Designing a minibinder for 2-hydroxychromene-2-carboxylate isomerase

How do you bind a surface where charged and oily groups sit side by side? This site on 2-hydroxychromene-2-carboxylate isomerase, from Pseudomonadota, mixes arginines, a lysine and an aspartate with nonpolar side chains and loop backbone. A binder has to fit that surface while compensating polar groups for the water they lose.

The target sequence: MLDFYFDFFSPYGYFGSTRIEALAARHGRQVRWHAFHMRSVMKDVLGMTQALTALPLKGDYIRKDIRRVARWLDVPYAPGDTAAFANVAADRAFWLIHDVDAEAAKRFAVEVFRRHHALGDSPRDAQALMDIAVATQADVVDLPTLLQGQACKDRLRAATEAAMAAGVWGAPTFVADGEVFWGVDRMPMLDNWLERGGW

The starting design, an 80-residue minibinder: SKAKLMSPKDFIQEVLDNKGDNKKLKKIIKDYYKQLQSNGVPLSDELEDYFWGVLDSGEPEKLTDESLKFIIDLVKEQFK

The predicted pose of the binder on its target:
């Protein structure tokens, strides 16, 4: 088993989502996908008062690096209005789907990532998320109603706490046999780690 | 004491009055978030995500009318 921790807003999480299943399959491993609310971690645990892309100098680097990684991996990257994205609702919807069918949740997550980062067509509300769930053949009924409830909020909070307990503080993060790899740029190292059985 | 604080109603009006001026809209939204943080106002996860999305956006990325409706609706819900 490999564990993939992500939040939908992260372009690097999107890049990781395009690679992790093939990497795992090369080593005979299956992948568990974990949505967590990275912005809560950034604010409440890491003490950040602004986004990394808003920092002087470093923010400019990160904006350029995102596009460079997209070119390096040859993945489409054409985001739109990122503020119109129902990100936390998408995280909650992932878990509502996952707790019925984990493979359906992966298809849902791939489509949310694609619409947000590759097409500039971010899901904006619960109905847009339901439409994605239907398009990806998730067996979920009345997602808009479920997303208004407390249970899905508590589920995401628990998943975020579980991610931190596993050593996750950033997105994307990959965990293999207790070893934590943060970032898409660590995936070649993870591949080698699995090939050699750790080191 | 602090300078006069922008109420939720005043914020909504500033957003509506400045539709089409992307630079000014981003400033209005960022300043309102700073005000809420400085005053220790607890925010929903949805509001935090929206504000951080605006902080993440670059100069060429424009706020759409849908994005402005989204923040207006979130602020109305948070401060009912």
């Amino acid at each position: 088993m490999l564990d993939f921790y992500f939040d939908f807003f992260s372009p690097y999480g999107y890049f990781g989502s395009t690679r992790i299943e093939a990497l795992a399959a090369r080593h005979g491993r299956q992948v568990r996908w974990h949505a967590f609310h990275m912005r809560s971690v950034m604010k409440d645990v890491l003490g950040m008062t602004q986004a990394l892309t808003a920092l002087p100098l470093k923010g400019d680097y990160i904006r350029k690096d995102i596009r460079r990684v997209a070119r390096w991996l040859d993945v489409p990257y054409a985001p739109g209005d990122t503020a119109a994205f129902a990100n936390v609702a998408a995280d909650r919807a992932f878990w509502l789907i996952h707790d019925v069918d984990a493979e359906a949740a992966k298809r849902f997550a791939v489509e949310v990532f694609r619409r947000h980062h590759a097409l500039g067509d971010s899901p904006r509300d619960a109905q847009a998320l339901m439409d994605i769930a239907v398009a990806t053949q998730a067996d979920v009924v009345d997602l808009p109603t479920l997303l208004q409830g407390q249970a899905c909020k508590d589920r995401l909070r628990a998943a975020t706490e579980a991610a931190m307990a596993a050593g996750v503080w950033g997105a994307p993060t990959f965990v293999a046999d207790g070893e934590v790899f943060w970032g898409v740029d660590r995936m070649p190292m993870l591949d080698n780690w699995l090939e050699r059985g750790g080191w | 004491s602090k300078a006069k604080l922008m109420s939720p109603k005043d914020f909504i009006q500033e957003v509506l009055d400045n539709k089409g001026d992307n630079k000014k809209l981003k400033k209005i939204i960022k300043d309102y978030y700073k005000q809420l943080q400085s005053n220790g106002v607890p925010l929903s996860d949805e509001l935090e995500d929206y504000f951080w999305g605006v902080l993440d956006s670059g100069e060429p990325e424009k706020l759409t009318d849908e994005s402005l409706k989204f923040i207006i609706d979130l602020v109305k819900e948070q401060f009912k």

All structures and binding effects here come from computation, not experiment. Each step edits the baseline, the best binder design so far.

Step 1. Problem: What does D49->Y do in helix 3? Solution: Predicted binding is reduced. The original aspartate hydrogen-bonds to target H37 and N87 and forms a salt bridge with R39. The variant cannot be placed reliably, but a bulky neutral ring probably suits this polar network poorly.

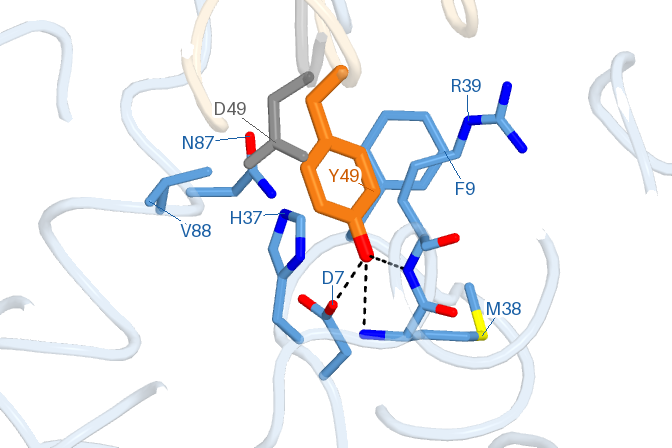
D49->Y near target H37, R39 and N87, with the old side chain gray, the new one orange and target residues blue. Each close-up shows one of several predicted models, with close polar atoms joined by dashes; some don't hold up in repeat predictions, and the text doesn't count them.

Step 2. Problem: How about Q37->S in helix 2 with T64->V in a loop? Solution: The pair ranks worse. Binder Q37 only grazes target T49, whereas T64 hydrogen-bonds to target D81 through both backbone and side chain. Valine lacks the hydroxyl, a plausible cause, though the variant's placement is uncertain and neither edit is tested alone.

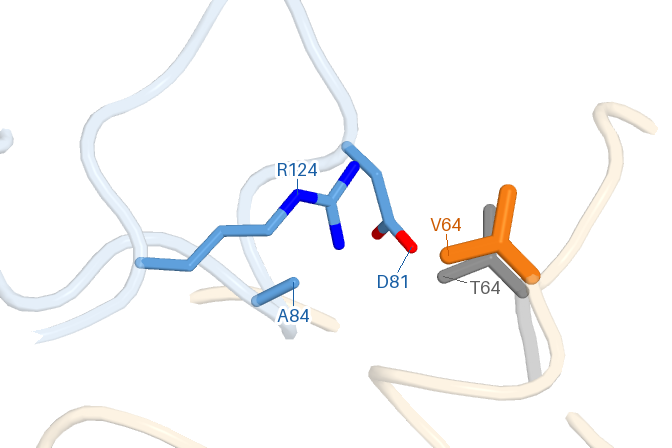
T64->V beside target D81, A84 and R124.

Step 3. Problem: What follows from W52->D in helix 3 and S67->F in helix 4? Solution: This is a far poorer predicted binder, with no dependable model of the complex. The tryptophan lies against target R39, M42, M48, Q50 and A51, and the serine against target A84. Aspartate cannot cover that broad patch, and phenylalanine may crowd its neighbors, so either could contribute.

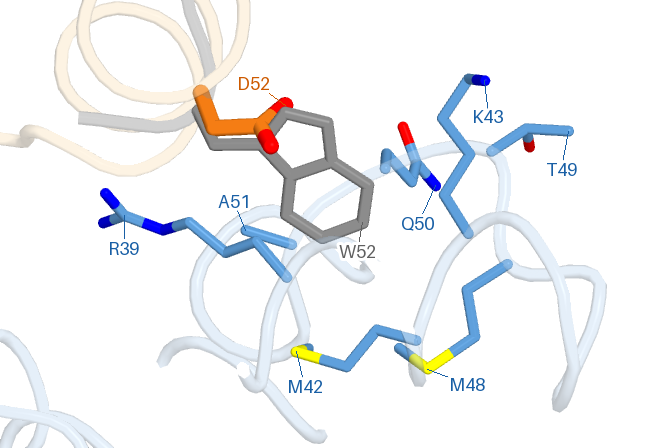
W52->D laid onto the baseline's pose, among target R39, M42, M48 and Q50.

Step 4. Problem: What happens with G53->A in helix 3 and E66->D in helix 4? Solution: Predicted binding is improved, and both edits enter the baseline. Alanine rests against target T82 and A83, which glycine hardly reaches, while aspartate keeps the salt bridge to target R124. The added methyl may fill a gap and steady the helix, though the credit cannot be divided.

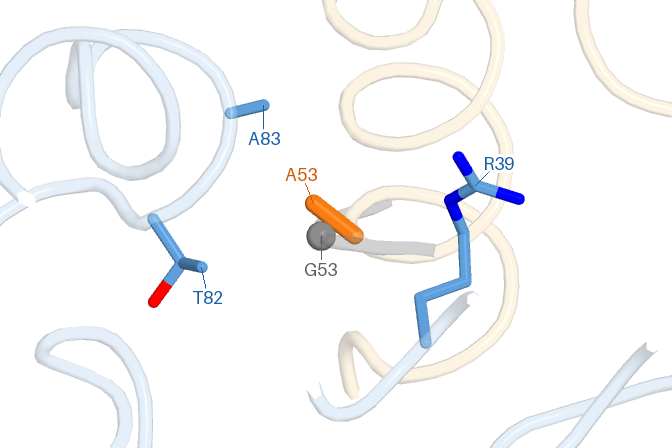
G53->A beside target R39, T82 and A83.

Step 5. Problem: How does L55->V in helix 3 fare with D66->E? Solution: The design is predicted to bind worse. Valine makes closer contact with target A54, while glutamate touches target R124 without a salt bridge. The shorter acid may fit better, but glutamate does form that bridge in the starting design, so the cause is unclear.

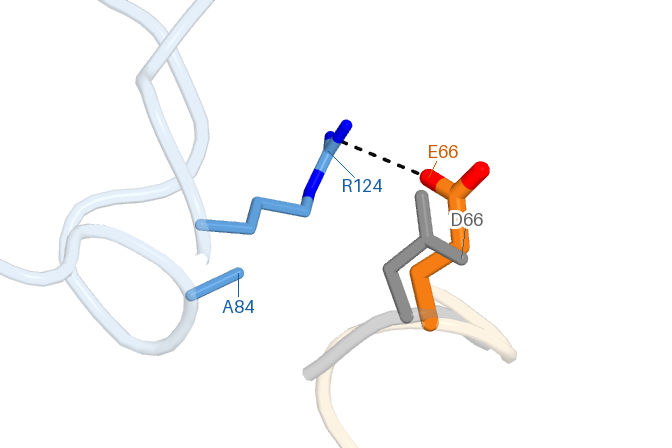
D66->E beside target A84 and R124.

Step 6. Problem: What if two helix 3 acids lengthen, through D45->E and D56->E? Solution: The edits are expected to reduce affinity. Binder E56 gains target F9 and a salt bridge to R39. Binder E45 keeps target H37 but loses V88, R39 and R92, and its neighbor E46 also lets go of V88 and R92. These losses may outweigh the gains.

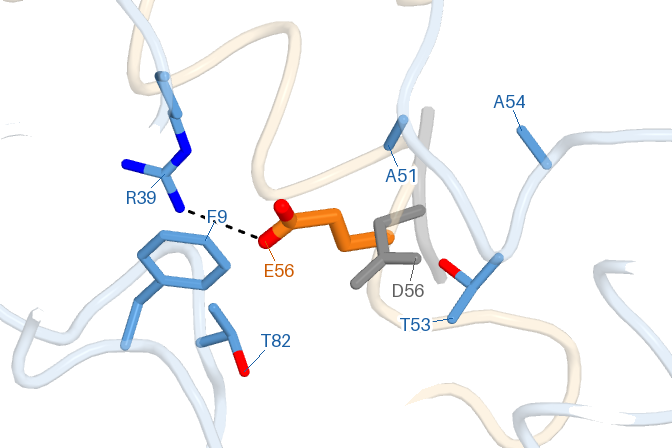
D56->E near target F9, R39, A51 and T53.

Step 7. Problem: What does D45->E do alone? Solution: It ranks worse. The glutamate pairs with target R92 and R157 but gives up H37, V88 and the bridge to R39. In this setting, a new ion pair apparently cannot replace the snug fit it leaves behind.

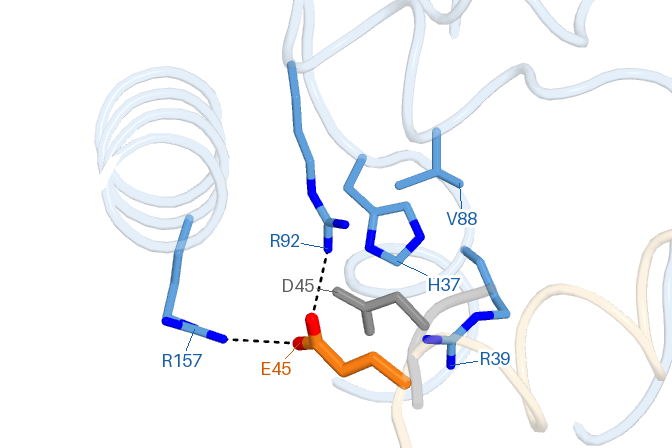
D45->E among target H37, V88, R92 and R157.

Step 8. Problem: What comes of reversing a helix 3 charge with E48->R? Solution: Predicted binding is reduced. The glutamate forms salt bridges with target R39 and K43. Arginine still touches K43 but sets positive charge beside positive charge, making repulsion a likely cost.

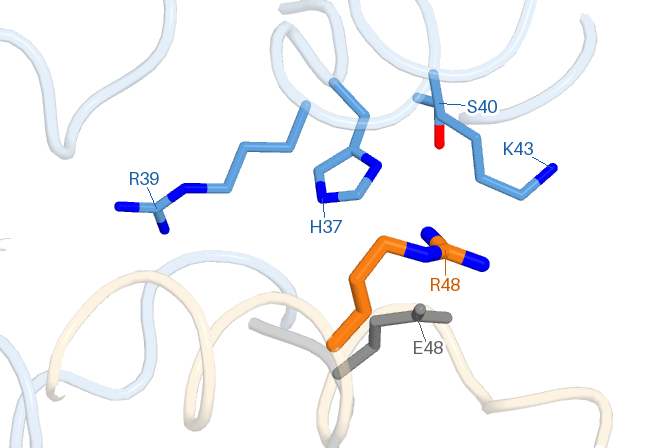
E48->R near target R39, S40 and K43.

Step 9. Problem: What about shortening a helix 3 acid with E46->D? Solution: The variant is predicted to bind far worse. Aspartate keeps the salt bridge to target R92 but no longer touches V88, and binder E48 and F70 lose target K43 and A84, respectively. Reach may matter, although these shifts do not fully explain so large a drop.

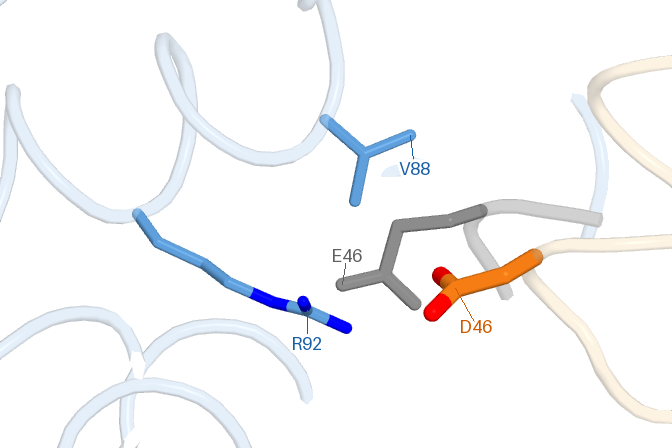
E46->D beside target V88 and R92.

Step 10. Problem: How does the design respond to L55->E? Solution: It is a better predicted binder and becomes the baseline. Glutamate settles against target Q50 and A54, which leucine only brushes, and binder D56 gains a salt bridge to target R39. An acid may suit this edge of a positively charged site. Binder E46 loses target V88 here too, so that loss alone is unlikely to explain step 9.

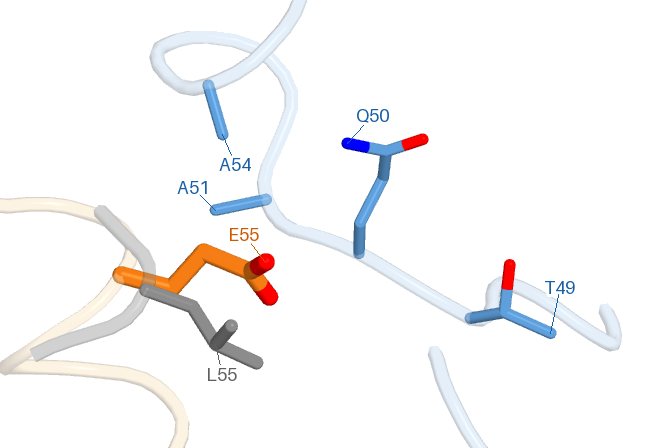
L55->E near target T49, Q50, A51 and A54.

Step 11. Problem: What do K24->A in helix 2 and S57->H in a loop do together? Solution: They rank worse. Binder position 24 has no lasting target contact in either form. The backbone of binder H57 hydrogen-bonds to target R63, but binder E61 now lies near the like-charged target D81, and binder T64 fits less closely against that residue. Those shifts may be the cost.

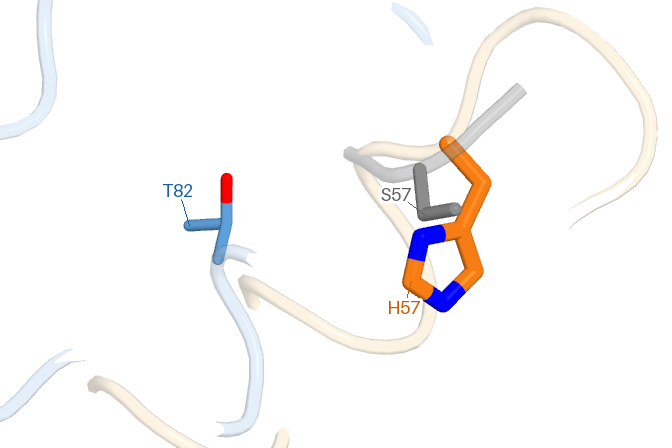
S57->H beside target T82.

Step 12. Problem: What is the effect of D49->S? Solution: Predicted binding is greatly reduced. Serine keeps the hydrogen bond to target H37 but loses N87, R39 and V88. Together with step 1, this suggests that the position depends on aspartate's compact, charged group, which can accept hydrogen bonds from several directions.

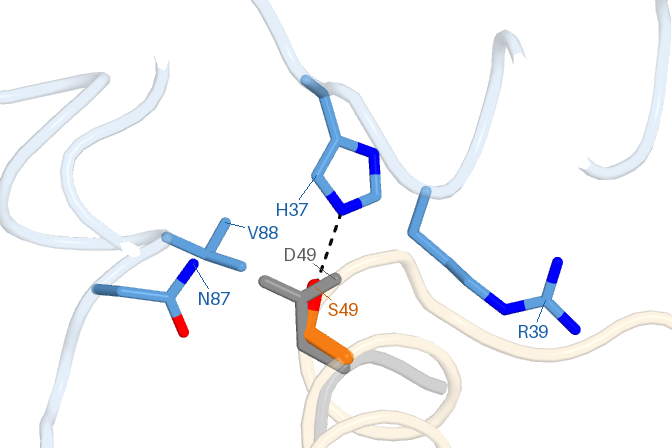
D49->S among target H37, R39, N87 and V88.

Step 13. Problem: What does D56->E do alone? Solution: Predicted binding is essentially unchanged, and the baseline keeps aspartate. Both acids pair with target R39. Glutamate adds contact with target F9 and A51 and trades a side-chain hydrogen bond to T53 for backbone bonds to T53 and R63, apparently an even exchange.

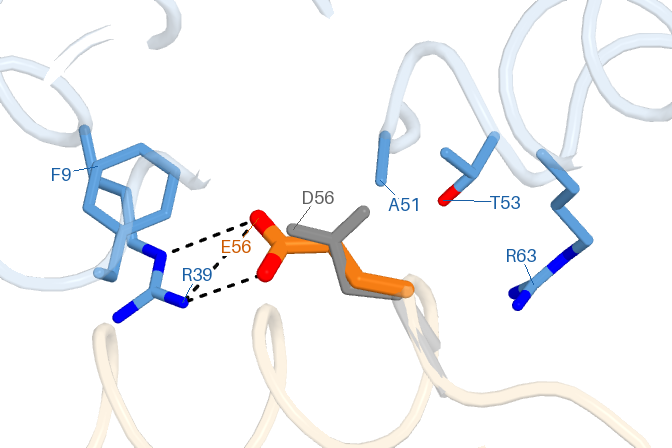
D56->E near target F9, R39, T53 and R63.

Step 14. Problem: What happens when D45->E, E48->V, S57->H and F70->R come together? Solution: The set is expected to enhance affinity, and all four carry forward. Binder E45 adds a bridge to target R157, this time keeping H37, V88 and R92. Binder V48 retains contact with target K43, binder H57 hydrogen-bonds to target D81, and R70 in helix 4 spans target A84 and A86. No edit is isolated, but the contrast with steps 7 and 11 suggests that context matters.

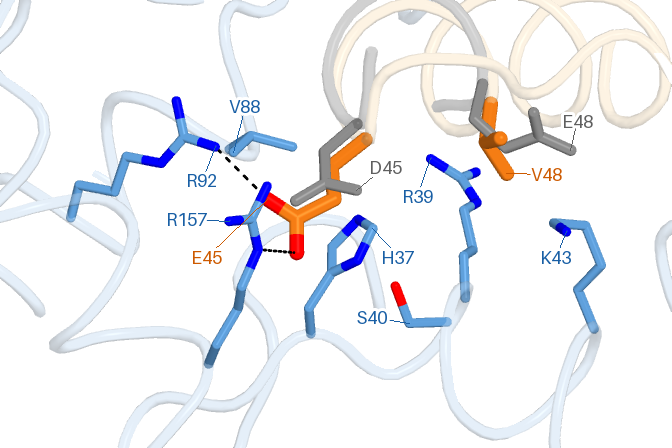
D45->E and E48->V near target H37, K43, V88, R92 and R157.

Step 15. Problem: How do the loop edits H57->Q and L63->D fare? Solution: The design ranks far worse. Glutamine keeps a hydrogen bond to target D81 without histidine's close fit, and aspartate gains a salt bridge to target R124. Meanwhile, binder T64 and S67 lose hydrogen bonding to target D81. A loosened hold there may outweigh the new bridge.

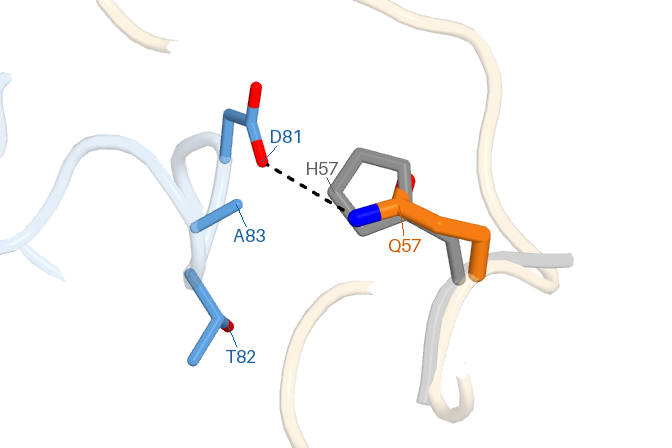
H57->Q beside target D81, T82 and A83.

Step 16. Problem: How does D56->E behave on the present baseline? Solution: It ranks about the same, so aspartate stays. Glutamate preserves the links to target R39 and R63, gains A51 and loses the hydrogen bond to T53. Either acid seems acceptable.

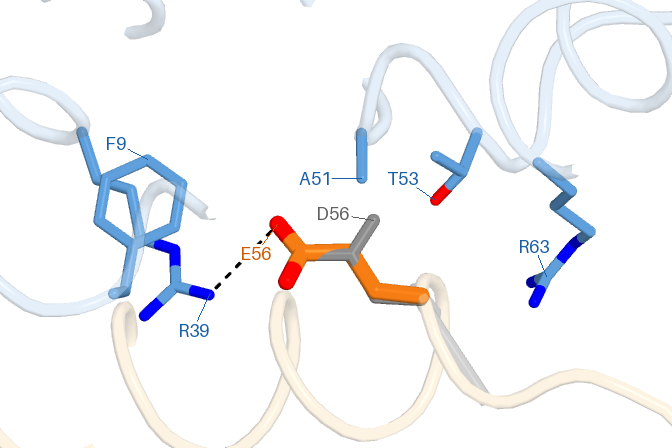
D56->E among target R39, A51, T53 and R63.

Step 17. Problem: What results from swapping charge for hydrocarbon with E45->I? Solution: Predicted binding is improved, and the edit is kept. Isoleucine stays against target H37 and V88 while giving up the bridges to R92 and R157. Elsewhere, binder Q37 and E55 gain hydrogen bonds to target T49 and R63, respectively. Covering target H37 and V88 may matter more than pairing charges, and isoleucine is easier to withdraw from water than an acid.

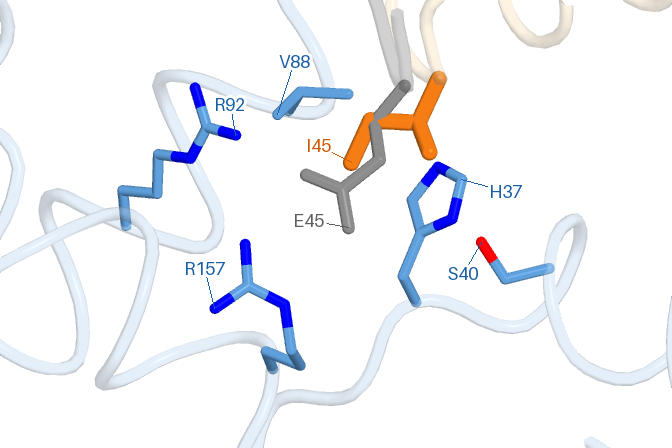
E45->I among target H37, V88, R92 and R157.

The design from step 17 is the best overall and is predicted to bind far better than the start. Its net edits are D45->I, E48->V, G53->A, L55->E, S57->H, E66->D and F70->R.

Its sequence: SKAKLMSPKDFIQEVLDNKGDNKKLKKIIKDYYKQLQSNGVPLSIELVDYFWAVEDHGEPEKLTDDSLKRIIDLVKEQFK

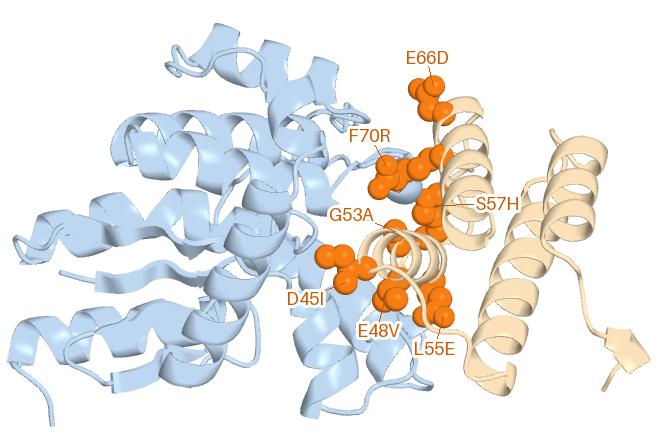
The final complex, with the target pale blue, the binder pale orange and side chains that differ from the start as orange spheres.

What does this target want? The predictions favor an interface centered on binder helix 3. Aspartate at 49 engages target H37, R39 and N87, while tryptophan at 52 covers the patch around target M42 and M48. Around them, the preferred residues are isoleucine at 45 against target H37 and V88, glutamate at 46 facing target R92, glutamate at 55 beside target Q50, and either acid at 56 for target R39.

Other preferences are less certain because they come from combined edits. These are small nonpolar side chains at binder positions 48 and 53, hydrogen-bonding ones at 57, 64 and 67 around target D81, aspartate at 66 for target R124, and arginine at 70 along target A84 and A86.

The predictions argue against replacing binder D49, shortening E46, placing positive charge beside target K43 and, probably, removing binder W52 or loosening the hold on target D81. An extra salt bridge appears a poor trade when it disturbs a close fit.